A binder to this site on a putative pentapeptide-repeat-containing domain protein from Nostocales has to cover a chemically mixed surface. Acidic side chains lie among small residues and exposed hydrophobic groups, and burying the greasy parts risks stripping water from the charged ones.

The target sequence was: MTALELLQRYAAGERRFIEVDLSGINLSGANLSEIDLCRCNLRNINLSGANLLGGSLMGSDLSGANLSKANLESVAMQGTNLENATLLGARTIETEFAGAFFRNTTTEEGDIVQGSEYFD

The starting nanobody was: DVQLVESGGGLVQAGGSLRLSCAASGFTIGSYLTYWGRQAPGKGREWVSGISKDTDSTAYASSVKGRFTISRDNAKNTLYLQMNNLKPEDTALYYCARGGTGGRYSPSYWGQGTQVTVSS

The two are predicted to dock like this:
């Protein structure tokens, strides 16, 4: 699915985009509050500065994703793969990371976490 | 005061089923990210399944996908886990949780758990 197609469907009121391939697309700065991207392929997606408030990325592959400065407040991120992703400057108030996999992941504060499941 | 009280655990033969319940108090369960986790003796905690604030989206750990179903009843303020085709490796203390309040640095609220023991 292209970024244009996603944004057109979102603007039409669609919120549920389950098991979709969005790898490598550019959604930087997009307003996607409440979007449901559960179990999606989000490898290398650019979501920098995007507003995802109250949405879900549960079970998605975010390997290599750019989430820098994204608003992830109240976002479900359980079971995501965050290998090589960056969260630098992201807003993570009430974001749920249980079961998310961190390896070479840049945190919201700029630290790099080596391979561990967040759940501990 | 936030409380989560799990019930429905017990001893079951392999291949059997159990339904776990988690009664929430002190908060509205539909307003927070909630999930099930488990801890087997001598092992770390494992995320099992999560549900978005909208009831349409769920995700599962690979070890339980296709066998377990998470659901939520907002009128009863209760989270459920239907467990089918249980295996001895599913033996664990199962707990429900409400998502953290400060991103990946803040712990979730957890219940005391309910024991599930699967005999071969």
């Amino acid at each position: 699915m292209t970024a244009l197609e996603l944004l057109q469907r979102y603007a039409a009121g669609e919120r549920r985009f389950i098991e979709v391939d969005l790898s490598g697309i550019n959604l930087s700065g997009a307003n996607l509050s409440e979007i449901d991207l559960c179990r999606c392929n989000l490898r290398n997606i650019n979501l920098s500065g995007a507003n995802l408030l109250g949405g879900s990325l549960m079970g998605s592959d975010l390997s290599g994703a750019n989430l820098s400065k994204a608003n992830l407040e109240s976002v479900a991120m359980q079971g995501t793969n965050l290998e090589n992703a960056t969260l630098l400057g992201a807003r993570t108030i009430e974001t749920e990371f249980a079961g998310a996999f961190f390896r070479n992941t840049t945190t919201e504060e700029g630290d790099i976490v080596q391979g561990s499941e967040y759940f501990d | 005061d936030v409380q989560l009280v799990e019930s429905g655990g017990g001893l079951v033969q392999a291949g059997g089923s159990l339904r776990l319940s988690c009664a929430a108090s002190g908060f509205t369960i539909g307003s927070y990210l909630t999930y099930w986790g488990r801890q087997a003796p001598g092992k770390g905690r494992e995320w099992v399944s999560g549900i978005s604030k909208d009831t349409d989206s769920t995700a599962y750990a690979s070890s339980v996908k296709g066998r377990f179903t998470i659901s939520r009843d907002n009128a009863k303020n209760t989270l459920y886990l239907q467990m089918n085709n249980l295996k001895p490796e599913d033996t664990a203390l199962y707990y429900c949780a409400r998502g953290g309040t400060g991103g990946r640095y803040s712990p979730s609220y957890w219940g005391q758990g309910t024991q599930v023991t699967v005999s071969s």

All structures and effects on binding described here were inferred by computation, and none was observed in an experiment. Numbering runs sequentially along each chain rather than by an antibody scheme, and residues belong to the nanobody unless assigned to the target. Each mutant was compared with its parent, the best design up to that point.

The first mutant was S57P/G100V. S57 in CDR2 had hydrogen-bonded to target R16 and D36 and rested against target C38, while the backbone of G100 in CDR3 bonded to target E96. The modelled interface deteriorated sharply, leaving no reliable pose. Proline lacks the hydroxyl and valine restricts the backbone, so either could have been responsible.

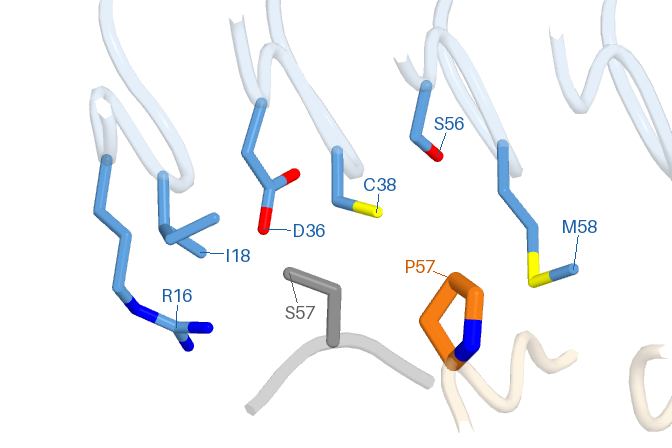
S57P near target R16, D36 and C38, with the old side chain gray, the new one orange and target residues blue. Throughout, dashed lines are the polar contacts of just the one model drawn; some don't hold up in repeat predictions, and the text doesn't count them.

L33H replaced a CDR1 leucine that lay against target A76 and E96. The modelled interface improved greatly, and this mutant became the parent. Histidine kept both contacts, added target V75 and hydrogen-bonded to the backbone of target S74 and A76. CDR3 gained backbone bonds to target E94 and E96, although S57 lost its bond to target R16. A compact polar side chain probably suited this patch of backbone and carboxylate better than leucine did.

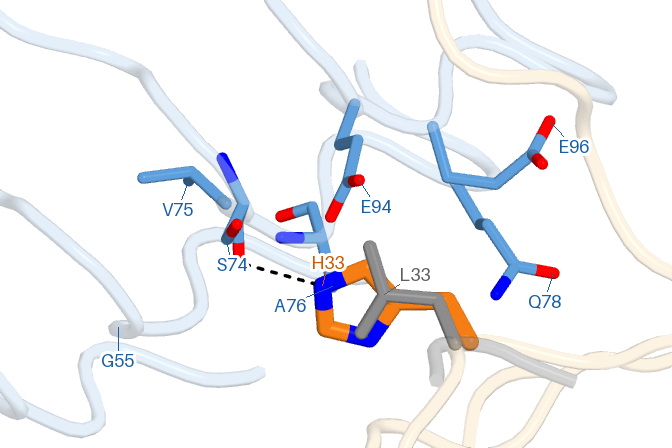
L33H among target S74, V75, A76 and E96.

G30E/H33Y exchanged that histidine for tyrosine and put an acid at a CDR1 position with no regular target contact. A large deterioration followed, and the nanobody could not be placed with confidence. Tyrosine may have been too long, or the glutamate unwelcome near an acidic target.

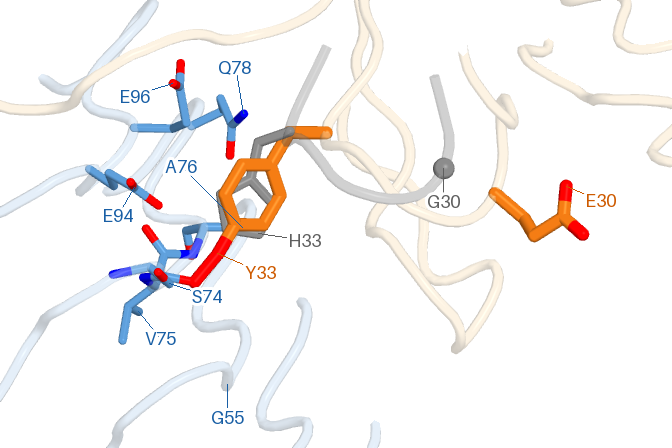
H33Y and G30E, with target S74, A76, E94 and E96.

G50N/G100E replaced two glycines, one in CDR2 that grazed target M58 and Q78 and one in CDR3 that grazed target E94. The modelled interface deteriorated badly, again without a dependable pose. One or both positions may have lacked room for a side chain, and E100 could also have been repelled by the target's acids.

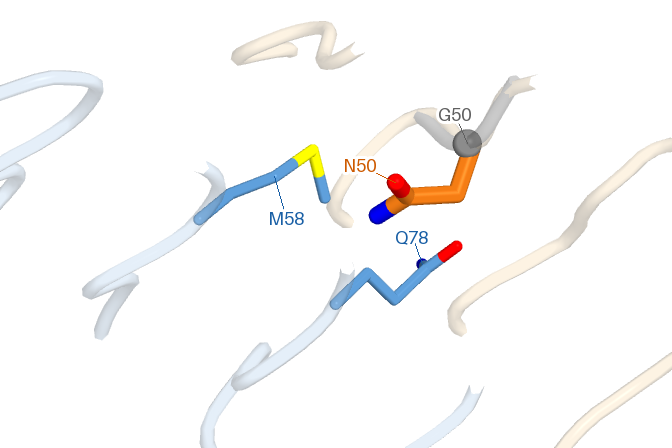
G50N near target M58 and Q78, with the mutant laid onto the parent's pose.

H33N/Y105N altered the histidine bonded to the target backbone and a CDR3 tyrosine that touched and hydrogen-bonded to target E109. The modelled interface held about level, and the parent was kept. N33 retained only a contact with target A76, N105 had no lasting partner, and S57 regained its bond to target R16. The contacts do not readily explain this tolerance, but it suggests that neither ring's hydrogen bonds were indispensable.

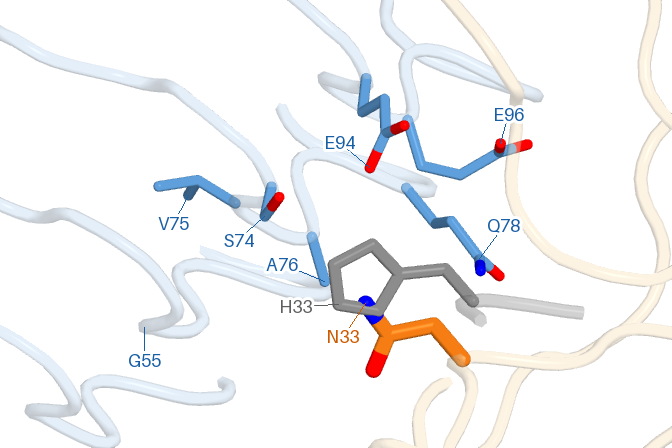
H33N beside target S74, A76 and E96.

D54Y/Y105L changed the same tyrosine, along with a CDR2 aspartate that sat close to the like charge of target E34. The modelled interface improved, and both substitutions were carried forward. Y54 lay against target G54 and L105 against target F119, while the backbone bond to target E94 shifted from T101 to G102. Relief of repulsion and new hydrophobic packing were both plausible causes, but neither substitution was tested alone.

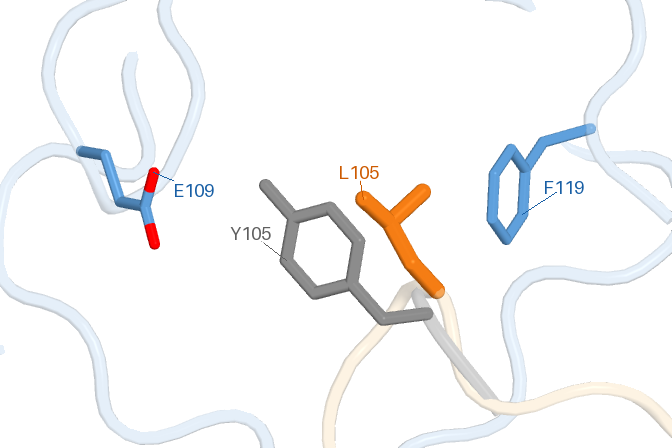
Y105L with target E109 and F119.

H33R/S57K introduced two positive charges. H33 had contacted target S74, V75, A76 and E96, and S57 now bonded to target D36 and S56 and touched target C38. The deterioration was severe, and no convincing complex emerged. Complementary charge was apparently not enough to accommodate these longer side chains together.

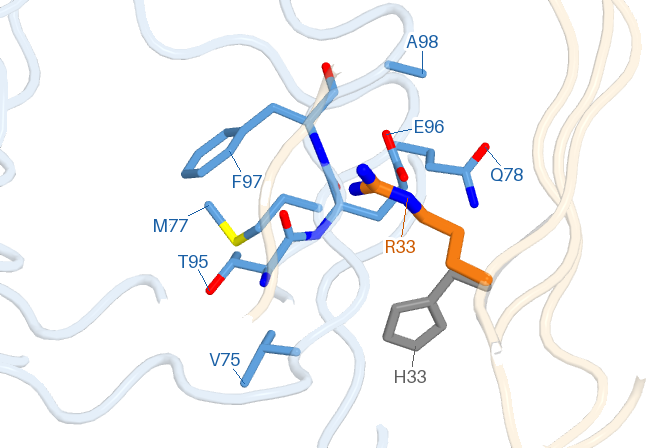
H33R near target V75, Q78 and E96, with the mutant laid onto the parent's pose.

R104N shortened a CDR3 arginine that packed against target F97, F102, T107 and F119 and formed a salt bridge with target E108. This alone made the modelled interface deteriorate greatly. Asparagine merely brushed target E94, and H33 lost contact with target V75. Arginine seemed to do two jobs, covering an aromatic patch and pairing with an acid, and a short amide could do neither.

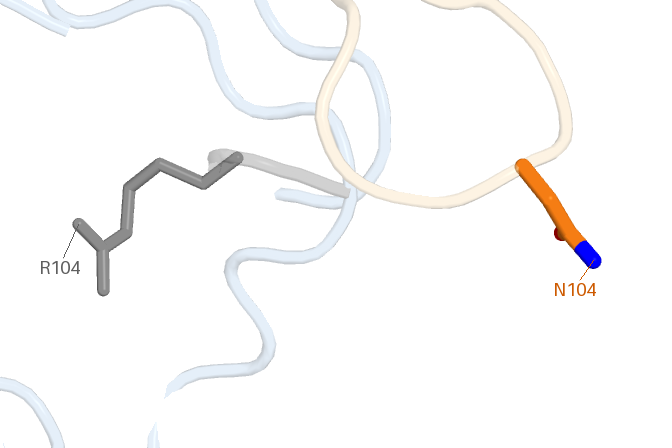
R104N, with the parent laid onto the mutant's pose.

S57K, on its own, replaced the serine bonded to target D36 and S56. The modelled interface was essentially no better or worse, so the parent stayed. Lysine made a salt bridge with target D36 but approached the positive target R16, and T58 lost its backbone bond to target R39. Gains and losses probably cancelled. This also pointed to H33R as the main liability in H33R/S57K.

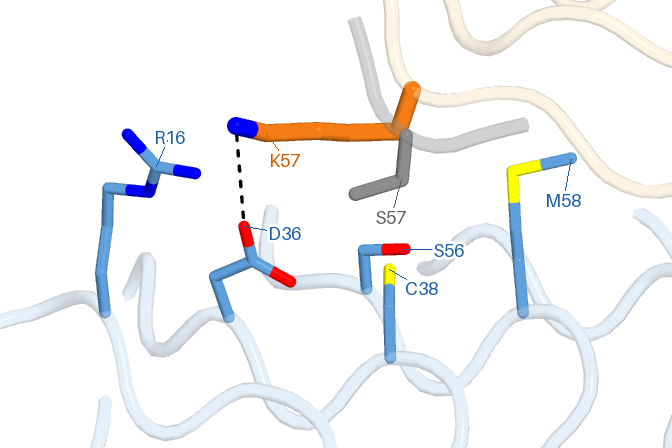
S57K among target R16, D36, C38 and S56.

H33A/G102D removed the imidazole from beside target S74 and A76 and replaced the glycine whose backbone paired with that of target E94. The modelled interface deteriorated markedly. A33 touched only target E96, D102 lost the backbone bond, and framework W47 lost a hydrogen bond to target Q78. New CDR2 contacts did not compensate, and either substitution could have loosened the fit.

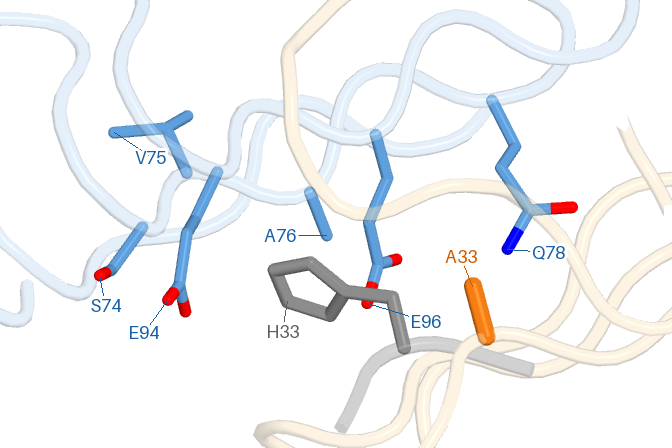
H33A with target S74, V75, A76 and E96.

Y54V/R104G took the tyrosine off target G54 and the arginine off the target's aromatic patch. The modelled interface deteriorated, though less drastically than with R104N. Valine met target D36 and G55, T55 gained bonds to target R16, and G104 only skimmed the surface. Losing arginine was the likely cost, perhaps softened by the rearranged CDR2 contacts.

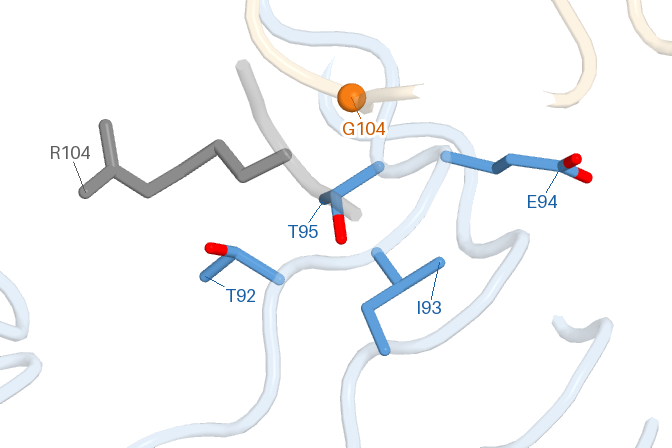
R104G near target T92, I93, E94 and T95, with the parent laid onto the mutant's pose.

T55K/G102R changed a CDR2 threonine resting on target D36 and the glycine paired with target E94. There was little net change in the modelled interface, and neither substitution was kept. K55 touched target E34 and bonded to its backbone, while R102 hardly reached target T92. T101 took over the backbone bond to target E94, which may explain why the glycine could be spared here.

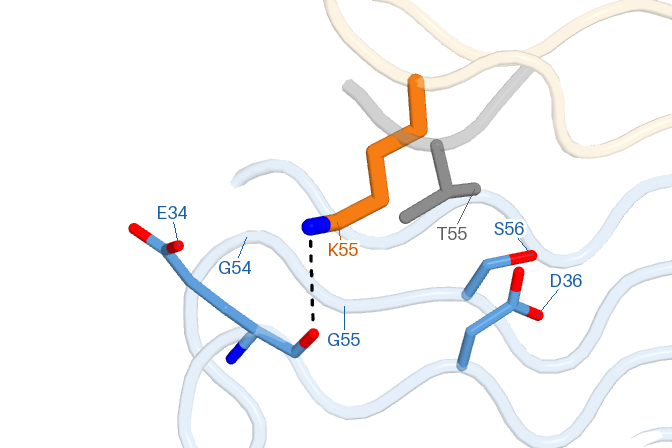
T55K beside target E34 and D36.

Y35R/G50N replaced a CDR1 tyrosine packed against target E96 and A98, together with the glycine near target M58 and Q78. The modelled interface deteriorated steeply, with no trustworthy pose. Loss of the ring's packing was one possible cause. However, both mutants containing G50N had fared this way, so crowding at position 50 was also suspect.

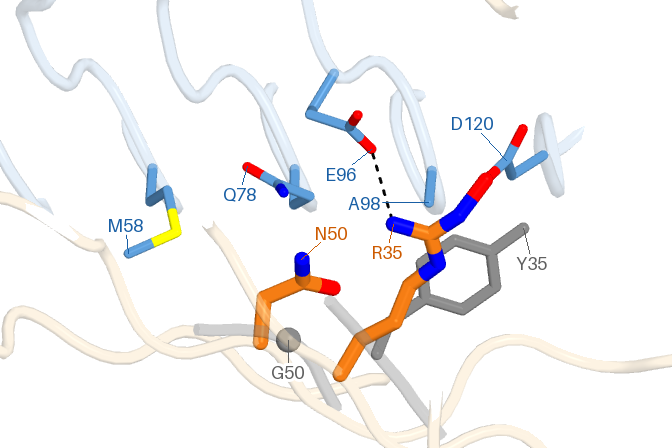
Y35R and G50N with target M58, Q78, E96 and A98.

G102V changed only the glycine bonded to the backbone of target E94. The result was a large deterioration of the modelled interface. Valine leaned on target T92, the backbone bond disappeared, and R104 came away from target F97 and T107. Since arginine had been tolerated here alongside T55K, the trouble was probably less size than the way a beta-branched residue constrains the loop.

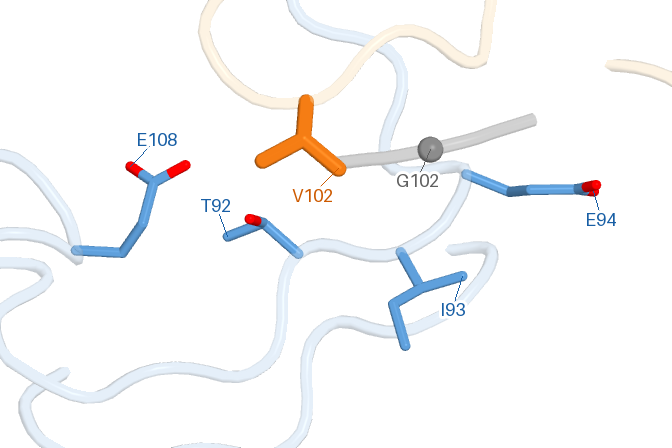
G102V near target T92, I93, E94 and E108, with the parent laid onto the mutant's pose.

R104Y put an aromatic ring in place of the arginine spanning the target's phenylalanines and E108. The modelled interface deteriorated heavily. Tyrosine packed against target F102, T107, V113 and F119, but the salt bridge, the contact with target F97 and the backbone bond from G102 were gone. Packing alone apparently could not replace arginine's combination of reach and charge.

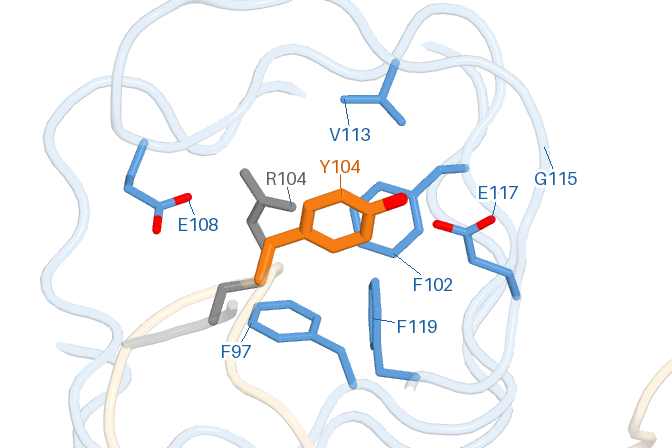
R104Y among target F97, F102, E108, V113 and F119.

H33R/S52W enlarged both the histidine beside target S74 and A76 and a CDR2 serine in light contact with target S56, M58 and A76. Here the modelled interface deteriorated strongly. Yet R33 formed a salt bridge with target E96 and bonded to the backbone of target S74 and E94, while W52 covered target G54, G55, S56 and A76. These contacts do not explain the result, although fitting in two bulky residues may have imposed strain.

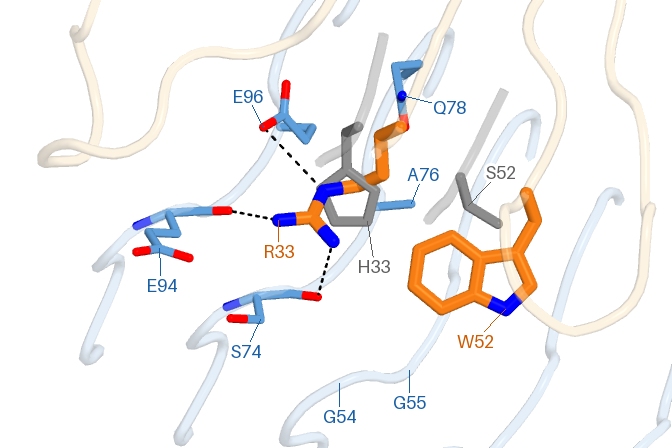
H33R and S52W with target G54, G55, S74, A76, E94 and E96.

S52A removed just the hydroxyl from that lightly engaged serine. The modelled interface improved, and the substitution was retained. Alanine grazed the same target residues, and H33 lost its bond to target A76, so the contacts offered no clear reason. Possibly a methyl group was easier to bury than a hydroxyl with no partner on the target.

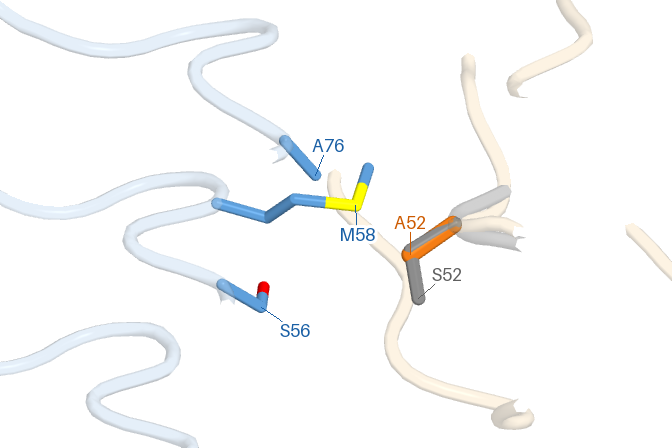
S52A beside target S56, M58 and A76.

The best design overall was therefore L33H/S52A/D54Y/Y105L, whose interface was confidently modelled and greatly improved over the start.

Its sequence was: DVQLVESGGGLVQAGGSLRLSCAASGFTIGSYHTYWGRQAPGKGREWVSGIAKYTDSTAYASSVKGRFTISRDNAKNTLYLQMNNLKPEDTALYYCARGGTGGRLSPSYWGQGTQVTVSS

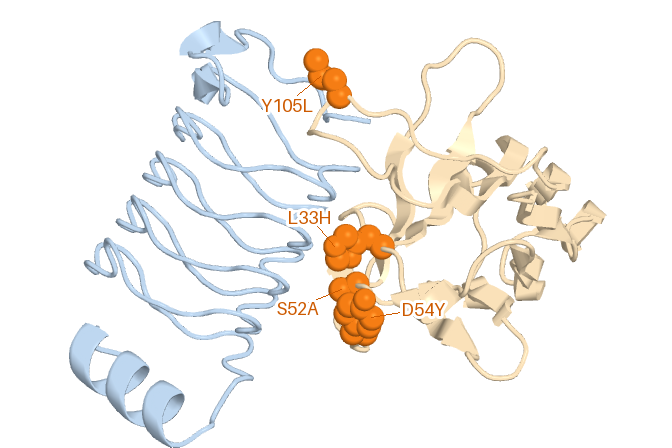
The final complex, with the target pale blue, the nanobody pale orange and the side chains that differ from the start as orange spheres.

Taken together, the predictions favored a compact polar residue at position 33, with histidine the best supported, facing target S74, V75, A76 and E96. They favored arginine at 104, lying across the target's phenylalanines and paired with its E108, and a CDR3 backbone able to bond to target E94, as it did with glycine at 102. In the final model, Y35 and W47 covered the area around target Q78 and A98, K53 and R45 formed salt bridges with target E94 and D120 respectively, and S57, T58 and A59 met target D36, R39 and M58. Alanine was preferred to serine at 52, and tyrosine at 54 with leucine at 105 was favored as a pair, although neither kept a steady contact in the final model.

The clearest things to avoid were replacing R104 and putting valine at 102. On the less direct evidence of double mutants, the predictions also disfavored bulky residues at 33 and side chains at glycines 50 and 100. Despite the target's acidity, added positive charge brought no predicted gain in binding, even where it made a new salt bridge.